# Mutating a minibinder against a Pseudoalteromonas DUF3019 protein

The starting design is a 63-residue minibinder that lays two helices across the strands and loops of its target, a DUF3019 domain-containing protein from Pseudoalteromonas.

Target: MYFNSLSVLFLMQLTPEAAIPILPTLLVQPERCIALRKGRNCYAQLTFSWDLPIAANYCLKSSNSESVLYCWQAAKSGHVEHEFSQQKTHEYQLINSDTGAILGQTQVHVQWVYKNRQKKRRWRLF

Starting binder: SSFYYYYYSERRREYAEIARSFQSQLQFYYQKGGELEEEAEEYEGAYREFLEEMEEEMEEEEQ

This is the structural model for those sequences.
């Protein structure tokens, strides 16, 4: 039954798995949003940008939401400005809208400032 | 090329990133206006205090 076809096993053994694709790059600026007090909304205008080797339909979304923020059709690159208003660090994804594949992820870190006005202390972000 | 040089370089980089974030957010707050304008004034004060603390820290390390 088998195994006159050692060639099949040989090919599987010799062929390396598909090369790791170029690391998709979803970038955001700024990557940090500084709030004056814990629990306050942190406001910033974000610029997202991305660049990929293959043109496709891509969308930017929040990782914890099903709704998308912006989409590009048949594109290799894109950018968009987004008004950020969050109390906590937030993650974003670039996805292929046809397949659901996640091509890139990035975060905006929300940090807040503490000061002790009674004593001199080094400025700290939390 | 001493350990001190590397250590101070990393701290200066972190401070620069923080300063950039402050400046970007201040610009956005002033552009939006309204309620954010008052927050921008408090925010600008916090930024100024950050710069003063950073400068004091750098001077102490040079000694």
């Amino acid at each position: 039954m088998y195994f006159n076809s050692l060639s099949v096993l040989f090919l599987m053994q010799l062929t390396p798995e598909a090369a790791i694709p170029i690391l998709p790059t979803l970038l955001v600026q700024p990557e940090r949003c500084i709030a004056l007090r814990k629990g306050r909304n942190c406001y910033a205008q974000l610029t997202f940008s991305w660049d990929l080797p293959i043109a496709a339909n891509y969308c930017l979304k929040s990782s914890n939401s099903e709704s998308v923020l912006y989409c590009w059709q048949a594109a290799k690159s894109g950018h968009v400005e987004h008004e950020f208003s969050q109390q906590k660090t937030h993650e974003y994804q670039l996805i292929n809208s046809d397949t659901g594949a996640i091509l890139g992820q990035t975060q905006v870190h929300v940090q807040w400032v503490y000061k002790n006005r009674q004593k001199k202390r080094r400025w700290r972000l939390f | 090329s001493s350990f001190y040089y590397y250590y101070y370089s990393e701290r200066r980089r972190e401070y620069a990133e923080i300063a950039r974030s402050f400046q970007s957010q201040l610009q956005f707050y002033y552009q939006k206006g309204g309620e954010l304008e008052e927050e921008a004034e408090e925010y600008e004060g916090a930024y100024r205090e950050f710069l003063e603390e950073m400068e004091e820290e750098m001077e102490e390390e040079e000694q």

From the first helix, Q25 hydrogen-bonds to the target backbone and F28 rests nearby. The second helix offers glutamates to several target arginines. All structures and binding effects here, however plausible, are computed rather than measured. Each trial mutates the template, the best design so far.

## Q25N and F28L

Binder Q25 bonds to the backbone of target I34 and Y43, while F28 covers target Y43, A44, Q45 and E83. Do Q25N and F28L leave affinity intact?

No, predicted affinity drops sharply, and the binder cannot be reliably placed. Shorter side chains may fail to reach their partners, though either mutation could be responsible.

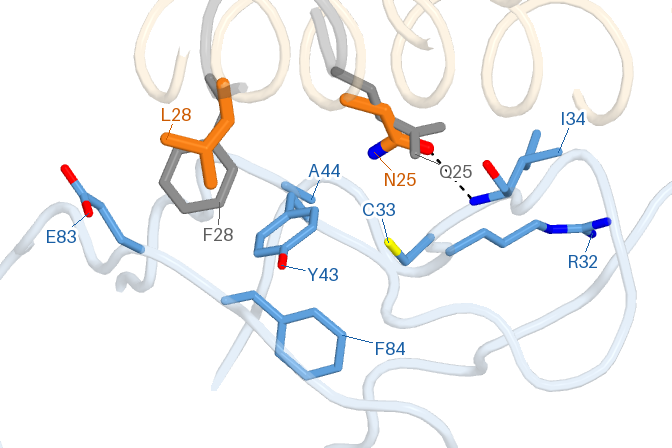
Q25N and F28L near target I34, Y43 and E83, with old side chains gray, new ones orange and target residues blue. Throughout, dashed lines are the polar contacts of just the one model drawn; only those that persist from model to model count as bonds in the text.

## E57W

Binder E57 forms a salt bridge with target R122. Is E57W an improvement over the template?

No, it is predicted to be on par, so the template stays. Tryptophan finds no steady partner, while binder S24 and Q31 gain hydrogen bonds to target Q45. Perhaps the bridge matters little, or these gains offset it.

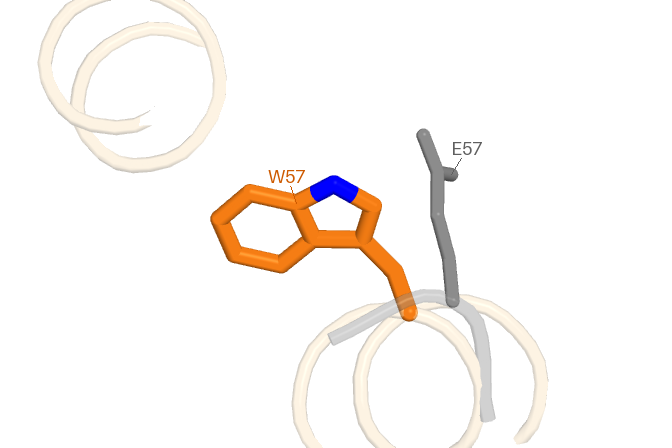
E57W, with the old binder overlaid on the new pose and no target residue close enough to draw.

## Y43L

The binder's own Y43 touches target I34 and L36 and bonds to the I34 backbone. Does Y43L reduce affinity?

No, predicted affinity increases, and Y43L enters the template. Leucine keeps only the contact with target L36, which binder E39 now also touches. Binder Y29 replaces Q25 in bonding to the target Y43 backbone. A compact, branched side chain may let its neighbours settle better.

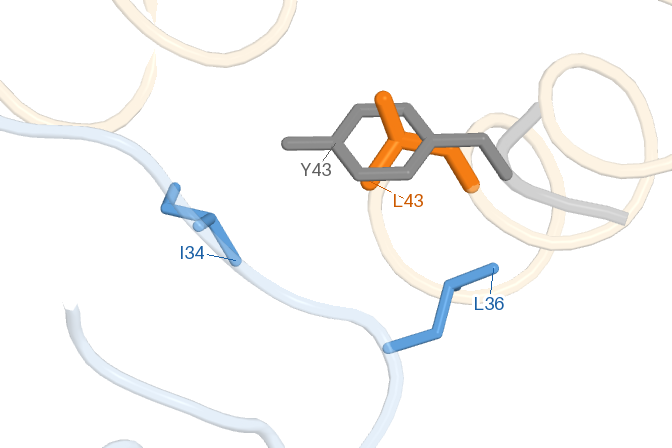
Y43L beside target I34 and L36.

## Q25I and E56D

Binder Q25 still bonds to the target I34 backbone, while E56 only grazes target R121. Is the variant with Q25I and E56D predicted to bind more strongly?

No, it appears to bind far more weakly, with no dependable placement. Isoleucine's side chain cannot hydrogen-bond, which makes Q25I the likelier cause, although it is not tested alone.

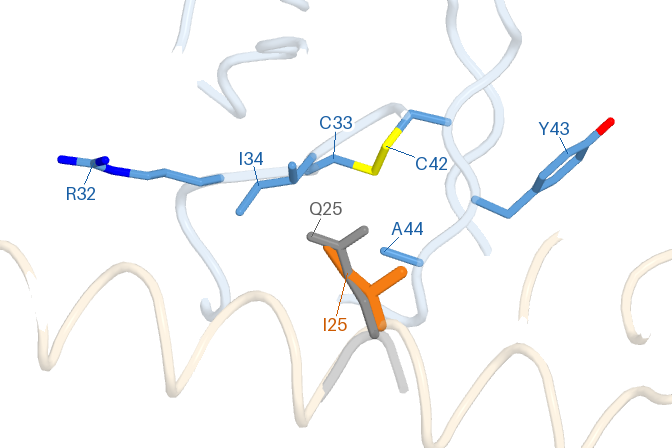
Q25I near target C33, I34, Y43 and A44.

## I18L, E49K and E60F

Binder I18 touches target R32 and L125, E49 lies against target W123, and E60 pairs with target R121. True or false: I18L, E49K and E60F together weaken binding?

True, predicted binding weakens. L18 retains only target L125, and neither K49 nor F60 holds a contact. Removing two negative charges near an arginine-rich stretch of the target may contribute.

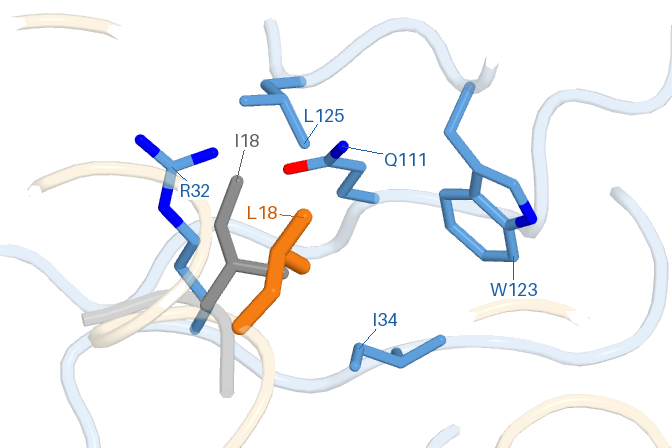
I18L with target R32, I34 and L125.

## S21A and Y29Q

Binder S21 bonds to the backbone of target R32, and Y29 to that of target Y43. What is the call on S21A with Y29Q: keep, cut or indifferent?

Keep, since predicted binding improves, and both join the template. A21 nestles against target R32, Q29 preserves tyrosine's contacts, and binder Q25 and E39 gain target A44 and Y43 respectively. Smaller side chains may allow a closer fit, but the credit cannot be divided.

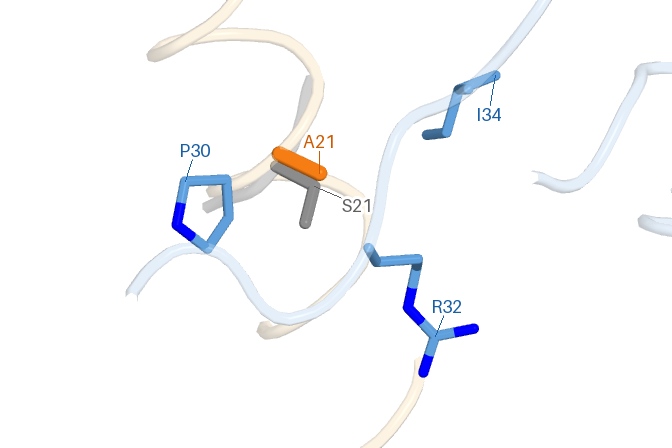
S21A beside target P30, R32 and I34.

## F28L, K32R and E42M

Binder F28 covers the patch around target A44, K32 pairs with target E83, and E42 touches target L36 and pairs with R40. Does affinity survive F28L, K32R and E42M intact?

No, predicted affinity drops. L28 and R32 keep the same partners, while M42 lies against target L36 and R37 without a salt bridge. The lost charge or leucine's smaller surface could explain the decline.

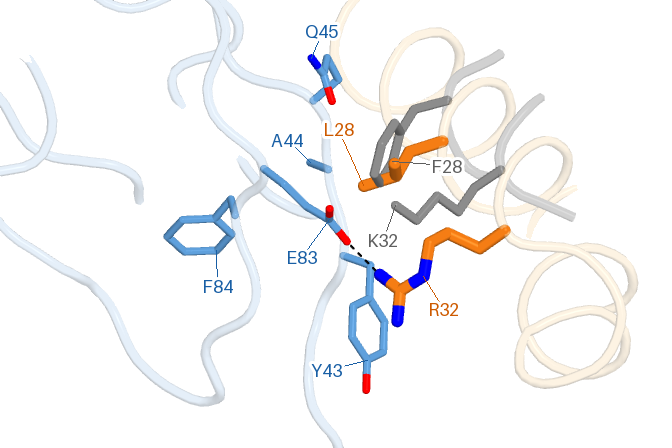
F28L and K32R near target Y43, A44, Q45 and E83.

## Q31R

Binder Q31 has no steady target contact. Does Q31R improve on the template?

No, its predicted binding is on par, and it is not kept. Arginine reaches target Q45 with a hydrogen bond, which may only repay the cost of displacing water and ordering a flexible side chain.

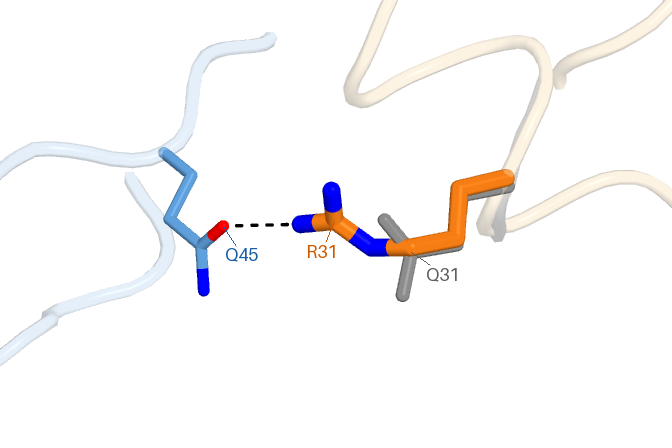
Q31R beside target Q45.

## E17L, F22Y and R48E

Binder E17 pairs with target R32, F22 touches target I34 and W123, and R48 has no steady partner. Do E17L, F22Y and R48E reduce affinity?

No, computed affinity increases, and all three enter the template. In a shifted pose, L17 leans on target R32, Y22 touches target I34, and E48 stays free. Binder S24, L43 and A46 gain target P30, I34 and V113 respectively. Broader nonpolar contact may explain the group's gain.

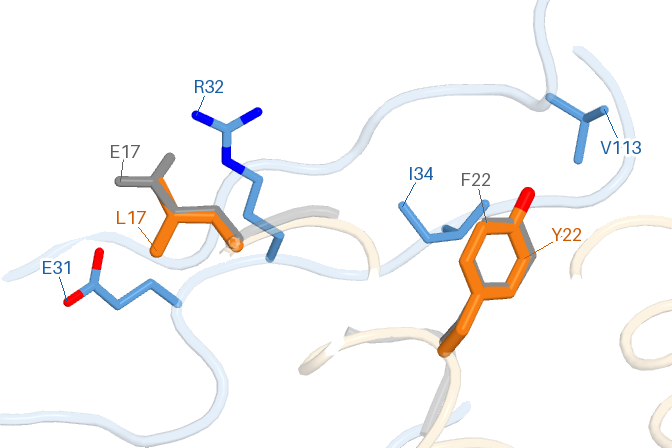
F22Y and E17L near target R32, I34 and V113, with the old binder overlaid on the new pose.

## Y4F and I18R

Binder Y4 makes no lasting contact, and I18 now touches target Q111. Are Y4F and I18R predicted to strengthen binding?

No, binding appears comparable, and the template stays. The pose shifts, F4 remains free, and R18 brushes target R32, I34 and Q111. Neither position seems to carry much here.

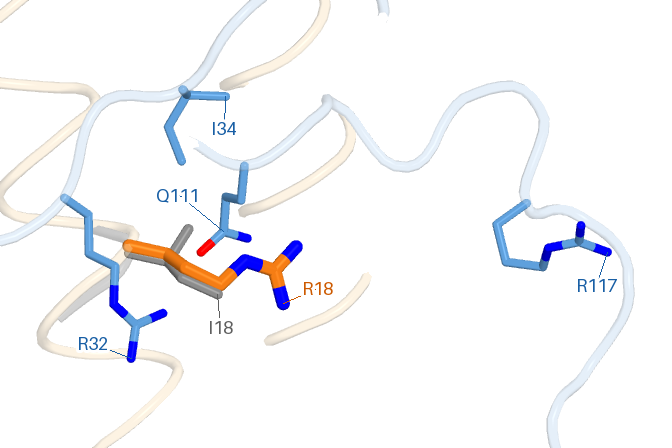
I18R near target R32, I34 and Q111.

## Y4F and E57A

Binder Y4 lacks a steady partner, and E57 just grazes target R121. True or false: Y4F with E57A makes a weaker binder?

False, predicted binding barely changes, although the pose moves. Neither new residue holds a contact, suggesting there is little to lose. Neither is carried forward.

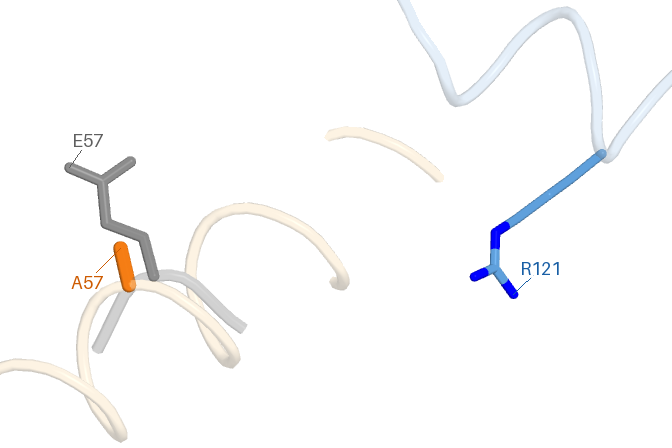
E57A near target R121.

## E39R and A46H

Binder E39 touches target L36 and Y43 and pairs with R40, while A46 meets target V113. Keep, cut or indifferent on E39R with A46H?

Cut, as predicted binding worsens. In a shifted pose, R39 bonds to the target N41 backbone but sits near positively charged R40, and H46 meets target L36 and W123. Charge repulsion is a plausible cause, though histidine's bulk may contribute.

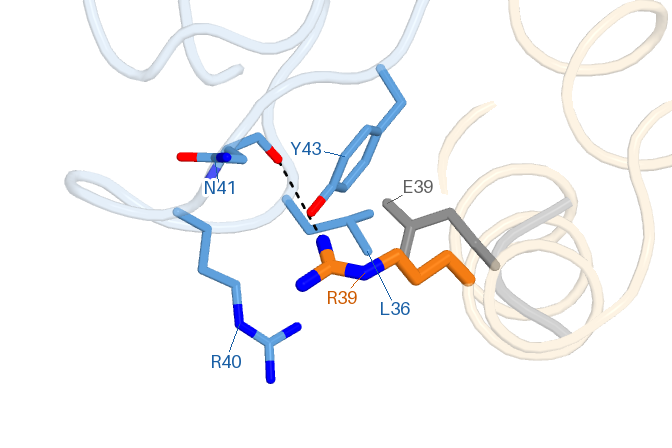
E39R among target L36, R40, N41 and Y43.

## F28L, E49D and E57A

Binder F28 covers its usual patch, E49 now has no steady partner, and E57 skims target R121. Do F28L, E49D and E57A leave affinity intact?

No, predicted affinity falls steeply. L28 keeps the ring's partners, D49 brushes target R117, and A57 is free. However, the pose shifts and binder E39 loses target L36, R40 and Y43, which may account for the fall.

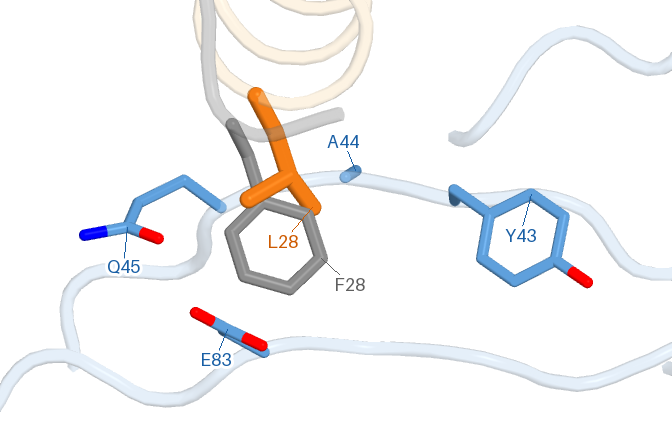
F28L against target Y43, A44, Q45 and E83.

## S24L, L43M and E56G

Binder S24 touches target P30, L43 touches target I34 and L36, and E56 is unengaged. Is the variant with S24L, L43M and E56G an improvement?

No, it is predicted to be a large step backward. The mutated positions keep their partners, but the pose shifts, separating binder L17 from target R32 and A21 from target I34, and breaking binder Q29's backbone bond. Altered packing or a helix loosened by glycine could be responsible.

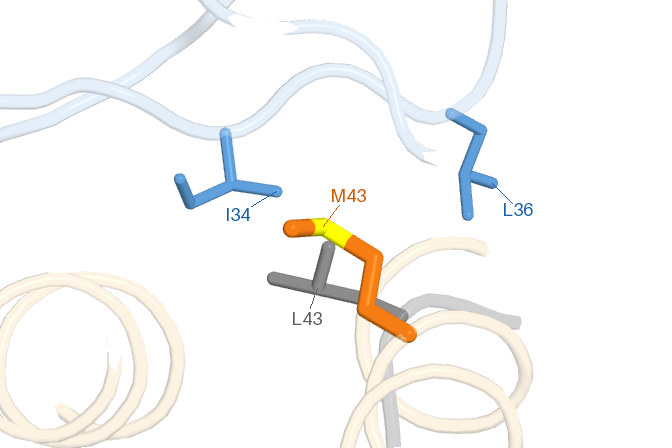
L43M beside target I34 and L36, with the old binder overlaid on the new pose.

## F28L

Binder F28 spans target Y43, A44, Q45 and E83. Does F28L alone reduce affinity?

Yes, predicted affinity decreases greatly. Leucine retains only target Y43 and A44, the pose shifts, and binder E39 and L43 lose contacts. The broad ring probably steadies the whole interface, consistent with every earlier loss involving F28L.

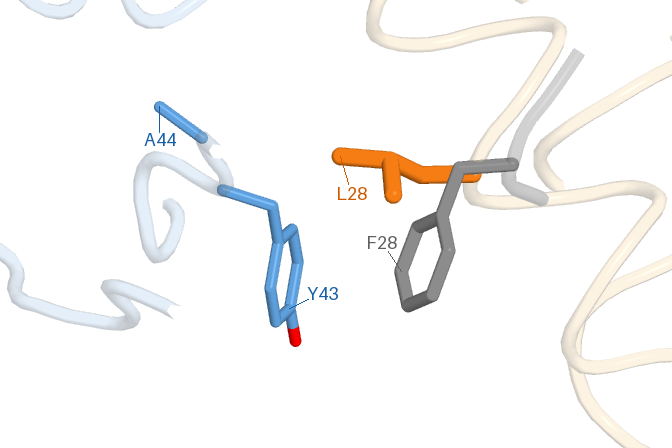
F28L beside target Y43 and A44, with the old binder overlaid on the new pose.

## Y6L, Y15F and L17Y

Binder Y6 and Y15 have no steady target contacts, while L17 leans on target R32. Are Y6L, Y15F and L17Y predicted to strengthen binding?

No, the variant appears to bind more weakly. The pose shifts, yet Y17 still touches target R32 and the other two remain free. The contacts do not explain this loss.

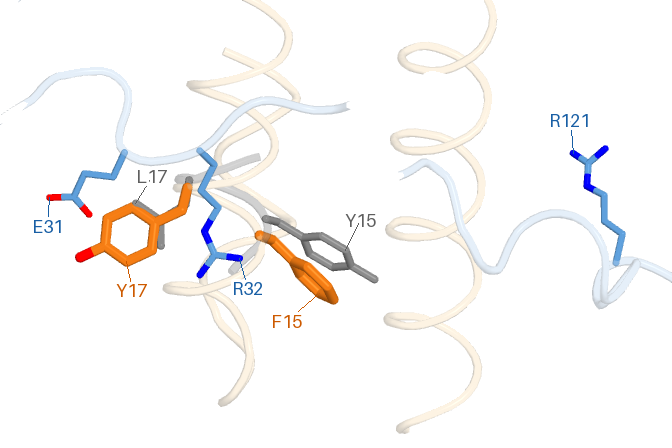
L17Y and Y15F with target E31, R32 and R121.

## What this target wants

The best design carries E17L, S21A, F22Y, Y29Q, Y43L and R48E. It has a confidently modelled interface and is predicted to bind far better than the start.

Final binder: SSFYYYYYSERRREYALIARAYQSQLQFQYQKGGELEEEAEELEGAYEEFLEEMEEEMEEEEQ

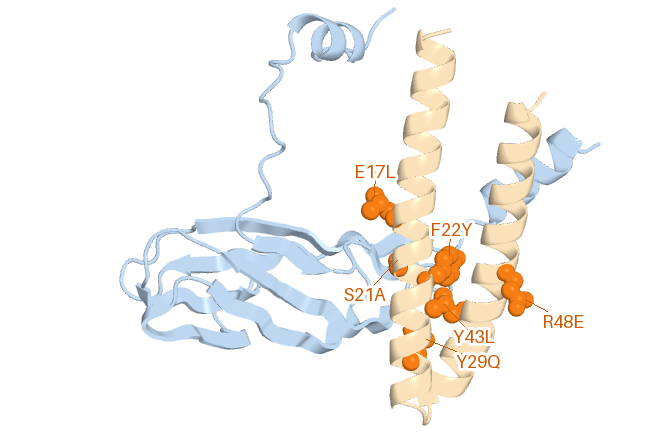
The final complex, with the target pale blue, the binder pale orange and side chains that differ from the start as orange spheres.

The predictions favor phenylalanine at binder position 28, spread over target Y43, A44, Q45 and E83, and leucine over tyrosine at binder position 43, beside target I34 and L36. Single mutations support both preferences.

Combined mutations give less certain support to glutamines at binder positions 25 and 29 for bonding to the target backbone, and to alanines at 21 and 46 for a close fit. Binder L17 and Y22 cover target R32 and I34. Charges are complementary, with binder E14, E39 and E42 facing target R32, R40 and R37, and binder K32 facing target E83.

The predictions argue most clearly against leucine at binder position 28. More tentatively, they disfavor replacing binder Q25, placing a positive charge beside target R40, or putting glycine in the second helix.